The target was the crossover junction endodeoxyribonuclease RuvC from a Planctomycetota bacterium.

Target sequence: MSDSVRILGFDPGTRIAGYGIIDAAAGGELSVVSYGAIRLQPAGRKLPISRRLRNLYEALDEIVREHRPGALALEKIFHGRSFESVMKVGEARGIGLLVGSLHELEIEEYAATRVKKAVTGNGQASKSQVQAMMTRLLDFDEPPYPQDVTDALAIAFCYAQGLWSINLSKT

Starting binder sequence: MRLLTDAEVRAIMRRRFPELRDFDLVAKRYDARTRILRVKAIDADGRIYLYEFTGDNLGGTPRVRPRR

Co-folded model of the target and the binder:
């Protein structure tokens, strides 16, 4: 039985991709390893989207090589966004999947409602409710900025909870 | 543990590197073990700048590193 699993959560938005890495121990202990934001859309820069996707790839590749997670957790794309937004999120999400595959990470995908339920017990929780709970669960003094970072950590937590649920049922 | 906002990072960089007027922040990465905040920026010419914020993140001296 492993002592802990290191989990990379990845949450691409339309402008910013968040990532979060946690260590999850079998006894329910969590520790934050690393987190941050990667800008997907320029704030006033002329760089083409292809160069920004390359930058995303290189950033994620560096993160994985440095921290050596065993798992990658992502959200499934949900309808209710504009077609343009879905396409942009899909492009960045594809980079995350490619990095995970190239590094042979265990890849799991979750519906947004599943992530919300894992964190708060309520699949219809607001973003601020998820943020507040993640701040408490990970012992932050204040929520990490931007929200995409908190969302990425929540996705990683969802993976950890699945591991704990399976382990508890066997004991 | 604290990830500086884009506005905070830009303010520090503009004060410390006033000649770097037209840049975009590409990534911010915080390592909870080392407490180092790594920032990647790109200027109008496509030149990449790597900075580390340590010890003095609220007003510290960032380092600039060569591109890989």
């Amino acid at each position: 039985m492993s002592d802990s699993v290191r989990i990379l959560g990845f949450d691409p938005g339309t402008r910013i991709a968040g990532y979060g890495i946690i260590d999850a121990a079998a006894g329910g202990e969590l520790s934050v390893v690393s987190y941050g934001a990667i800008r997907l859309q320029p704030a006033g820069r002329k760089l083409p989207i292809s160069r920004r996707l390359r930058n995303l790839y290189e950033a994620l590749d560096e993160i994985v090589r440095e921290h050596r997670p065993g798992a990658l957790a992502l959200e499934k794309i949900f309808h209710g966004r504009s077609f343009e937004s879905v396409m942009k999120v899909g492009e960045a999400r594809g980079i995350g999947l490619l990095v995970g595959s190239l590094h042979e990470l265990e890849i799991e995908e979750y519906a947004a409602t599943r992530v919300k339920k894992a964190v708060t017990g309520n699949g219809q929780a607001s973003k601020s409710q998820v943020q507040a709970m993640m701040t408490r669960l990970l012992d932050f003094d204040e929520p990490p900025y931007p929200q995409d970072v908190t969302d990425a950590l929540a996705i990683a937590f969802c993976y950890a909870q699945g591991l704990w649920s399976i382990n508890l049922s066997k004991t | 543990m604290r990830l500086l906002t884009d506005a905070e990072v830009r303010a520090i960089m503009r004060r410390r590197f006033p000649e770097l007027r037209d840049f975009d922040l590409v990534a911010k990465r915080y390592d909870a073990r080392t407490r180092i905040l790594r920032v990647k920026a790109i200027d109008a010419d496509g030149r990449i700048y790597l900075y580390e914020f340590t010890g003095d993140n609220l007003g510290g001296t960032p380092r600039v590193r060569p591109r890989r």

None of these binders was made or tested; all structures and binding effects are predictions.

## Design 1: A27V

Binder A27, in the first strand, packed against target I38. With A27V, the binder was predicted to outperform the starting design. Valine kept I38 and also reached target A59, probably filling a hydrophobic space that alanine left open. This became the parent, the design on which further edits were made.

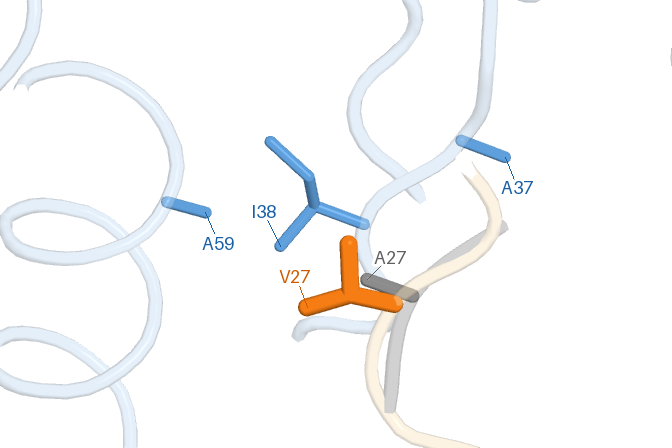
A27V beside target A37, I38 and A59, with the old side chain gray, the new one orange and target residues blue. These views use one predicted model apiece and draw its polar contacts as dashes; the text goes by what most predictions agree on, which may be fewer bonds.

## Design 2: V26I and Y30F

Binder V26 paired its backbone with target R39 and touched N55. Y30 hydrogen-bonded through its backbone to target S34 and Y35, and packed on Y35. The binder bearing V26I and Y30F outperformed the parent in the prediction, and both edits were kept. The backbone bonds and Y35 packing survived, while I26 left N55. Elsewhere, binder D24 met target G44, and binder K40 formed a salt bridge with target E62. Neither edit could be credited alone.

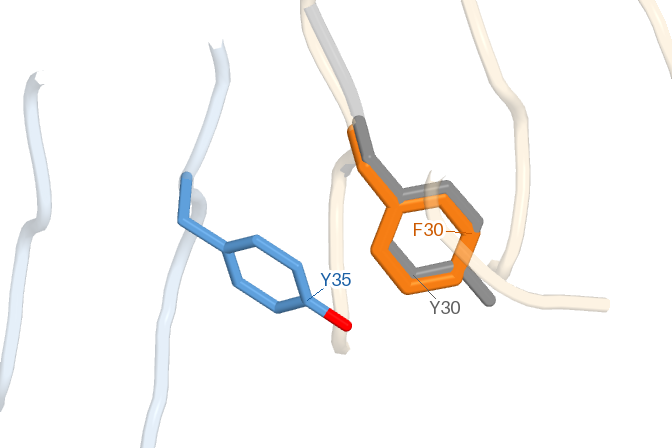
Y30F beside target Y35.

## Design 3: L3R and F30L

Binder L3 lay against target Y35, G36 and V149, and F30 also leaned on Y35. Introduced together, L3R and F30L produced a large predicted loss in binding. No reliable pose emerged. Putting a charge on a hydrophobic patch or removing an aromatic partner of Y35 could each have been responsible.

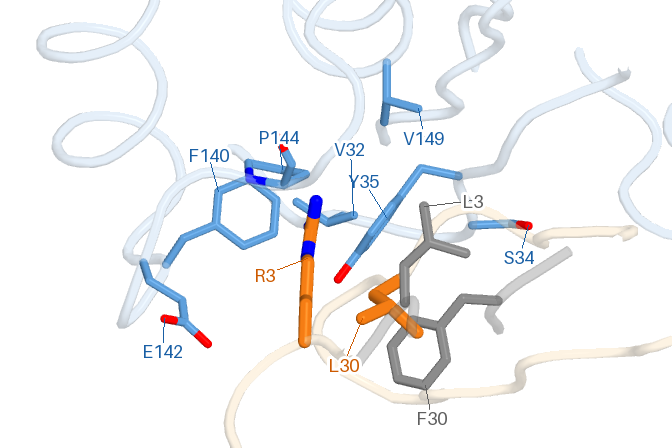
L3R and F30L laid onto the parent's pose, near target Y35, F140, P144 and V149.

## Design 4: K28V and R29N

Binder K28 paired its backbone with target A37. R29 packed on target Y19 and I63 and formed salt bridges with E62 and E66. The computed interface for K28V with R29N was far worse than the parent's. V28 kept the pairing, but N29 reached only Y19, hydrogen-bonding and packing there, and binder V27 lost target A59. Asparagine was probably too short and neutral to replace arginine, though valine may have contributed.

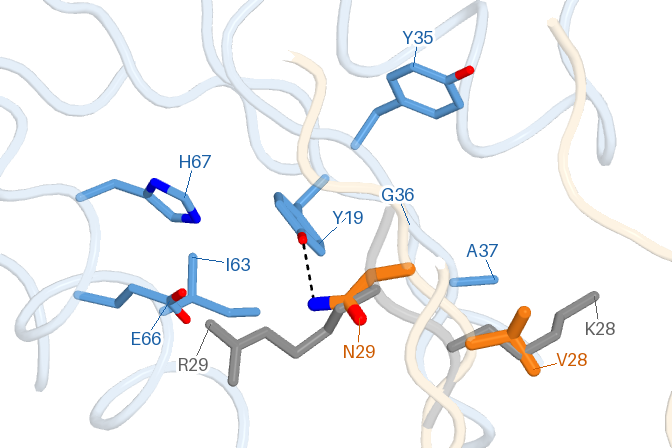
K28V and R29N near target Y19, A37, I63 and E66.

## Design 5: R21A

Binder R21, in a loop, had no consistent target contact. R21A was expected to leave the binder about as able to bind as the parent. Alanine made no steady contact either. Binder D22 lost its salt bridge to target R45, and D24 let go of target G44, so those contacts seemed dispensable in this pose. The parent stayed unchanged.

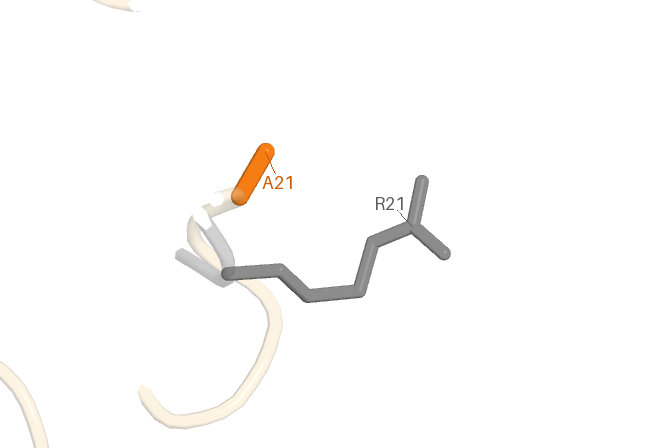
R21A, with no target residue close enough to be drawn.

## Design 6: L3H

This edit replaced the binder leucine resting on target Y35, G36 and V149. For L3H, we expected weaker binding than the parent's. Histidine left all three and touched target P144 instead, while the binder's D22 hydrogen bond to target R45 and V27 contact with target A59 disappeared. A polar ring apparently suited this patch less well than leucine.

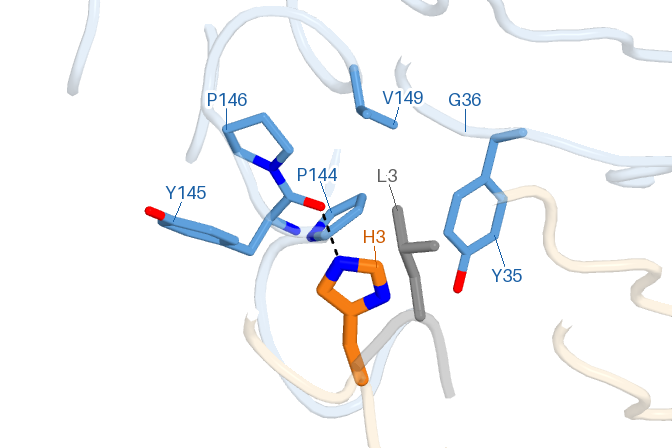
L3H near target Y35, G36, P144 and V149.

## Design 7: K28G

Binder K28 held target A37 through backbone hydrogen bonds alone. With K28G, the binder was predicted to underperform the parent by a wide margin. The pairing remained, and binder M1 even gained target F140, so the contacts did not explain the loss. Glycine's flexibility may have destabilized the strand.

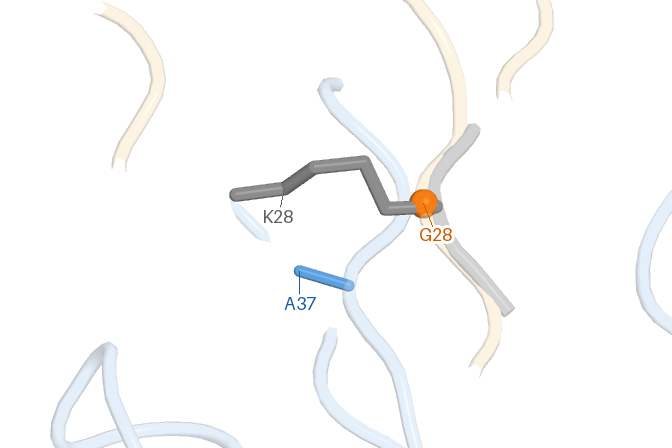
K28G beside target A37.

## Design 8: F17L and P18E

Binder F17 and P18, in the helix, had no steady target contacts. The binder bearing F17L and P18E outperformed the parent in the model and replaced it. Neither new residue engaged the target consistently, but the pose shifted. Binder L3 left target Y35 and G36, and binder D6 traded its salt bridge with target R39 for packing and a hydrogen bond to the backbone of target D141, despite their like charges. Removing proline may have relaxed the helix, but the two edits were not separated.

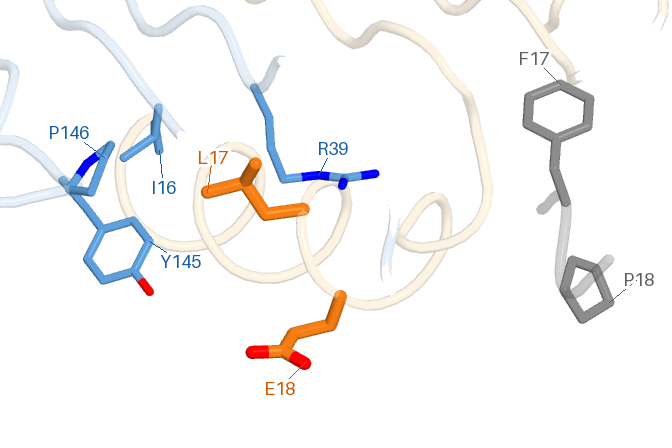
F17L and P18E, with the old binder laid onto the new pose, near target I16, R39, Y145 and P146.

## Design 9: L17Y and F30Y

Binder L17 had no steady partner, while F30 bonded to target S34 and Y35 and packed on the latter. Introducing L17Y and F30Y produced a large predicted loss in binding, with no dependable pose. Tyrosine 30 had been compatible with the starting pose, which cast some suspicion on the bulky Y17, but the cause remained unresolved.

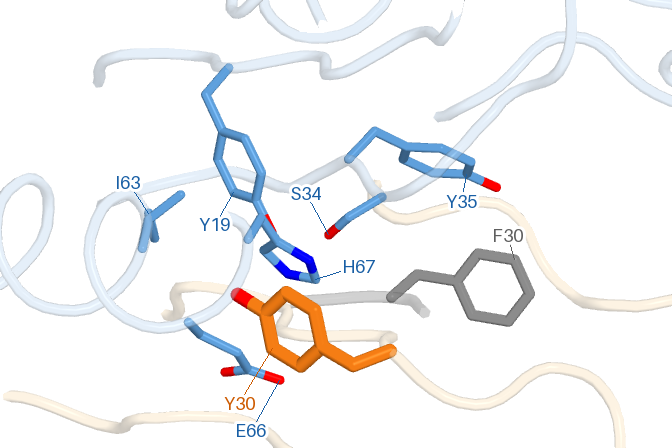
F30Y laid onto the parent's pose, near target Y19, S34, Y35 and I63.

## Design 10: R21Q and R29P

In this parent, binder R21 made backbone hydrogen bonds to target R39 and A43 and packed on A43. R29 still spanned target Y19, I63, E62 and E66. The modelled interface for R21Q with R29P was worse than the parent's. Q21 kept A43, and binder L17 picked up a backbone bond to R39, but P29 only grazed Y19 and Y35. Losing both salt bridges and putting proline in a strand seemed the likelier cause, although R21Q was not tested alone.

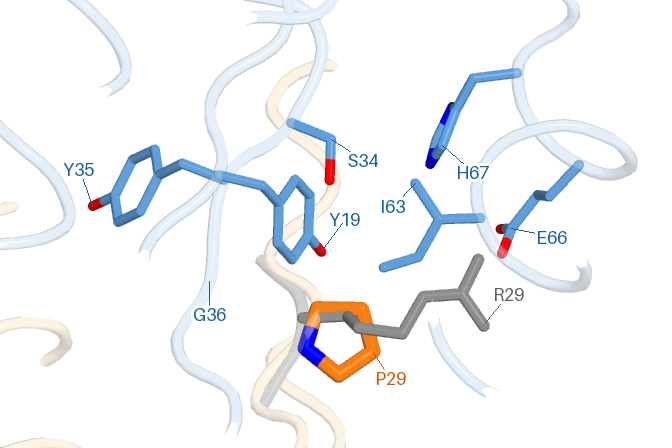
R29P near target Y19, Y35, I63 and E66.

## Design 11: D22T

Binder D22 hydrogen-bonded through its backbone to target R45. D22T was expected to leave the binder much less able to bind. Threonine scarcely reached R45, and the pose shifted: binder L3 returned to target Y35, G36 and V149, while binder D6 left target D141. Aspartate may have held the loop in shape, or its charge may have drawn R45 close.

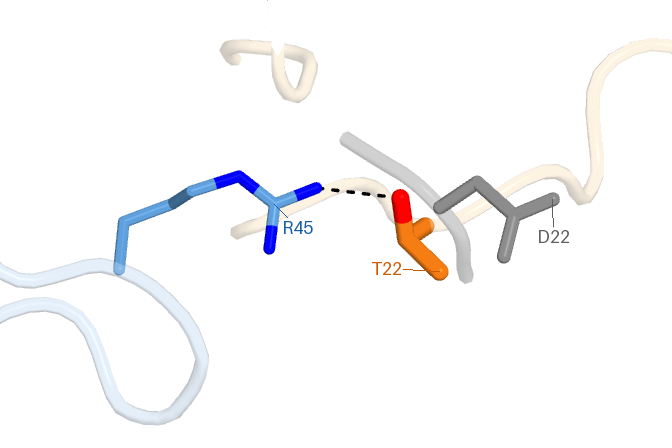
D22T beside target R45, with the old binder laid onto the new pose.

## Design 12: L25Y

Binder L25, in the first strand, packed on target N55. For L25Y, we expected binding on par with the parent's. Tyrosine kept N55 and added target I38 and A59, so there was room for a ring, but the wider contact brought no evident benefit. Leucine was retained.

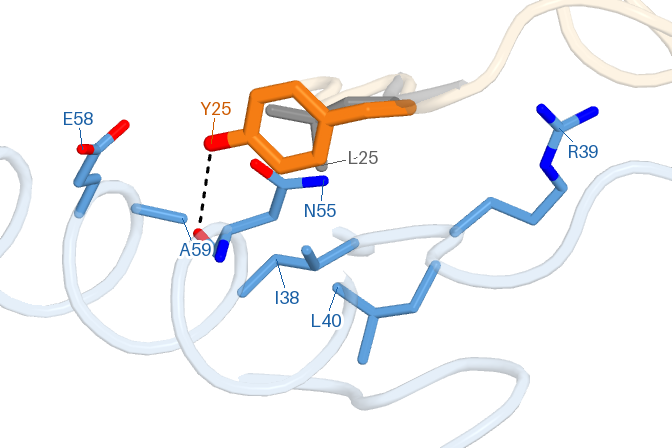
L25Y among target I38, R39, L40, N55, E58 and A59.

## Design 13: F30Y and A44E

Binder F30 lay along target S34 and Y35, and binder A44 just brushed target R45. With F30Y and A44E, the binder was predicted to underperform the parent. Y30 kept the same contacts, and E44 formed no salt bridge with R45. The pose moved, taking binder D6 off target D141, with binder R2 meeting target E142 and L3 regaining Y35 and G36. The local contacts did not reveal which edit mattered.

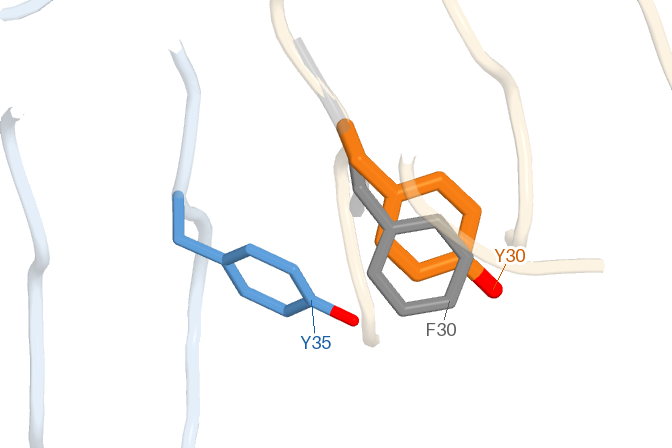
F30Y beside target Y35.

## Design 14: K40Q

Binder K40, on the second strand, formed a salt bridge with target E62. The binder bearing K40Q fell far below the parent in the prediction. Glutamine hardly touched E62, and the pose shifted again, with binder D6 leaving target D141 for R39. The positive charge probably helped anchor the sheet against the acidic face of the target's helix.

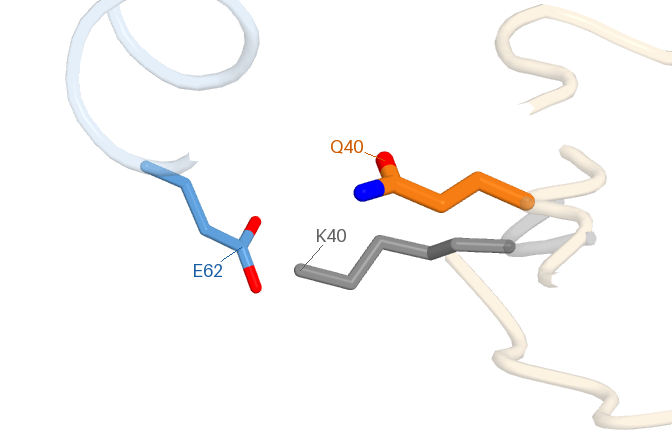
K40Q beside target E62.

## Design 15: K28A

Binder K28 still contacted the target only through its backbone pairing with A37. Introduced into the parent, K28A produced a predicted gain in binding and was carried forward. The pairing persisted, while binder R10 gained target P143 and binder L17 engaged target R39 and Y145. Trimming the lysine may have let the helix settle closer, with alanine keeping a backbone restraint that glycine lacked.

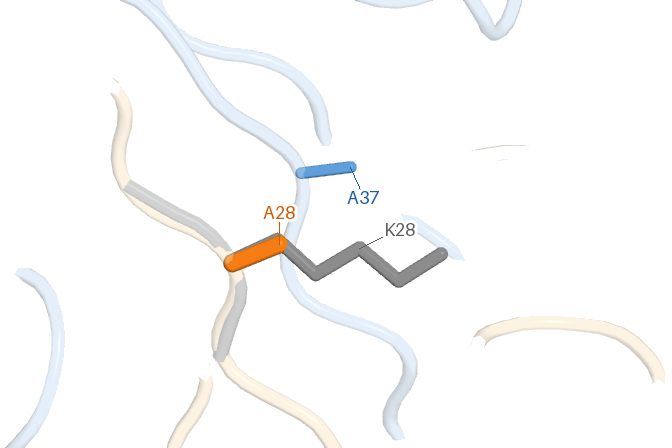
K28A beside target A37.

## Design 16: I26L

Binder I26 paired its backbone with target R39 and packed against it. The computed interface for I26L was about equal to the parent's. Leucine kept both interactions. Binder F23 took over from L17 in bonding to R39, binder R29 packed on target E62, and binder R10 lost target P143. The two hydrophobic isomers seemed interchangeable here, and isoleucine stayed.

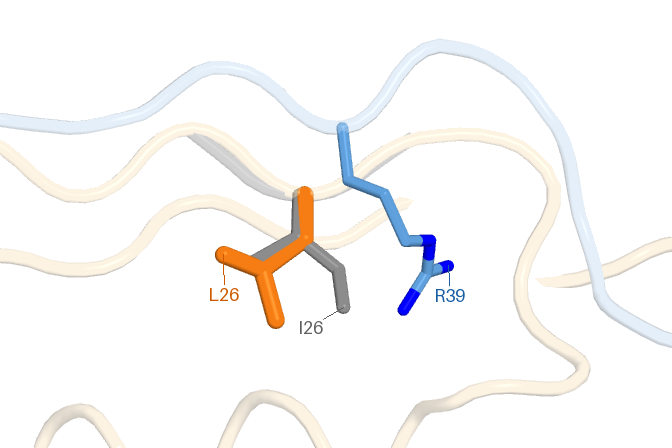
I26L beside target R39.

## The final design and the target's preferences

Design 15 was the best overall, carrying F17L, P18E, V26I, A27V, K28A and Y30F. It was predicted to bind far better than the starting design, with a confidently modelled interface.

Final binder sequence: MRLLTDAEVRAIMRRRLEELRDFDLIVARFDARTRILRVKAIDADGRIYLYEFTGDNLGGTPRVRPRR

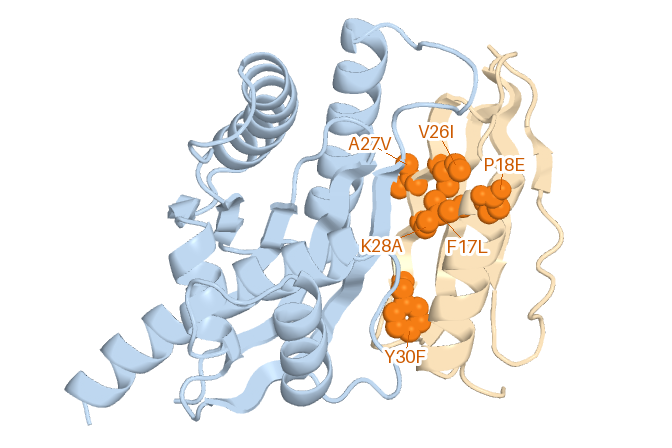
The final complex, with the target pale blue, the binder pale orange and side chains that differ from the start as orange spheres.

The predictions favored a binder strand running along the target's strand, with binder positions 26, 28, 30 and 32 pairing with target R39, A37, Y35 and V33. On that strand they favored valine at 27 against target I38 and A59, and alanine at 28 over lysine or glycine. Phenylalanine at 30, against target Y35, was preferred, though never tested in isolation. Extra bulk at 25, or leucine for isoleucine at 26, made little difference.

They also favored complementary charges: binder R29 and K40 facing target E62 and E66, and an acidic D22 and D24 near target R45 and R51. The evidence was most direct for K40 and D22. The binder's helix completed the interface, with R10, M13, R14 and L17 gathered around target Y145.

The changes to avoid, by these predictions, were glycine at 28, neutral replacements at 22 and 40, and probably loss of the arginine at 29. Polar residues at 3 also fared poorly while that position lay on the target's hydrophobic patch around Y35 and V149.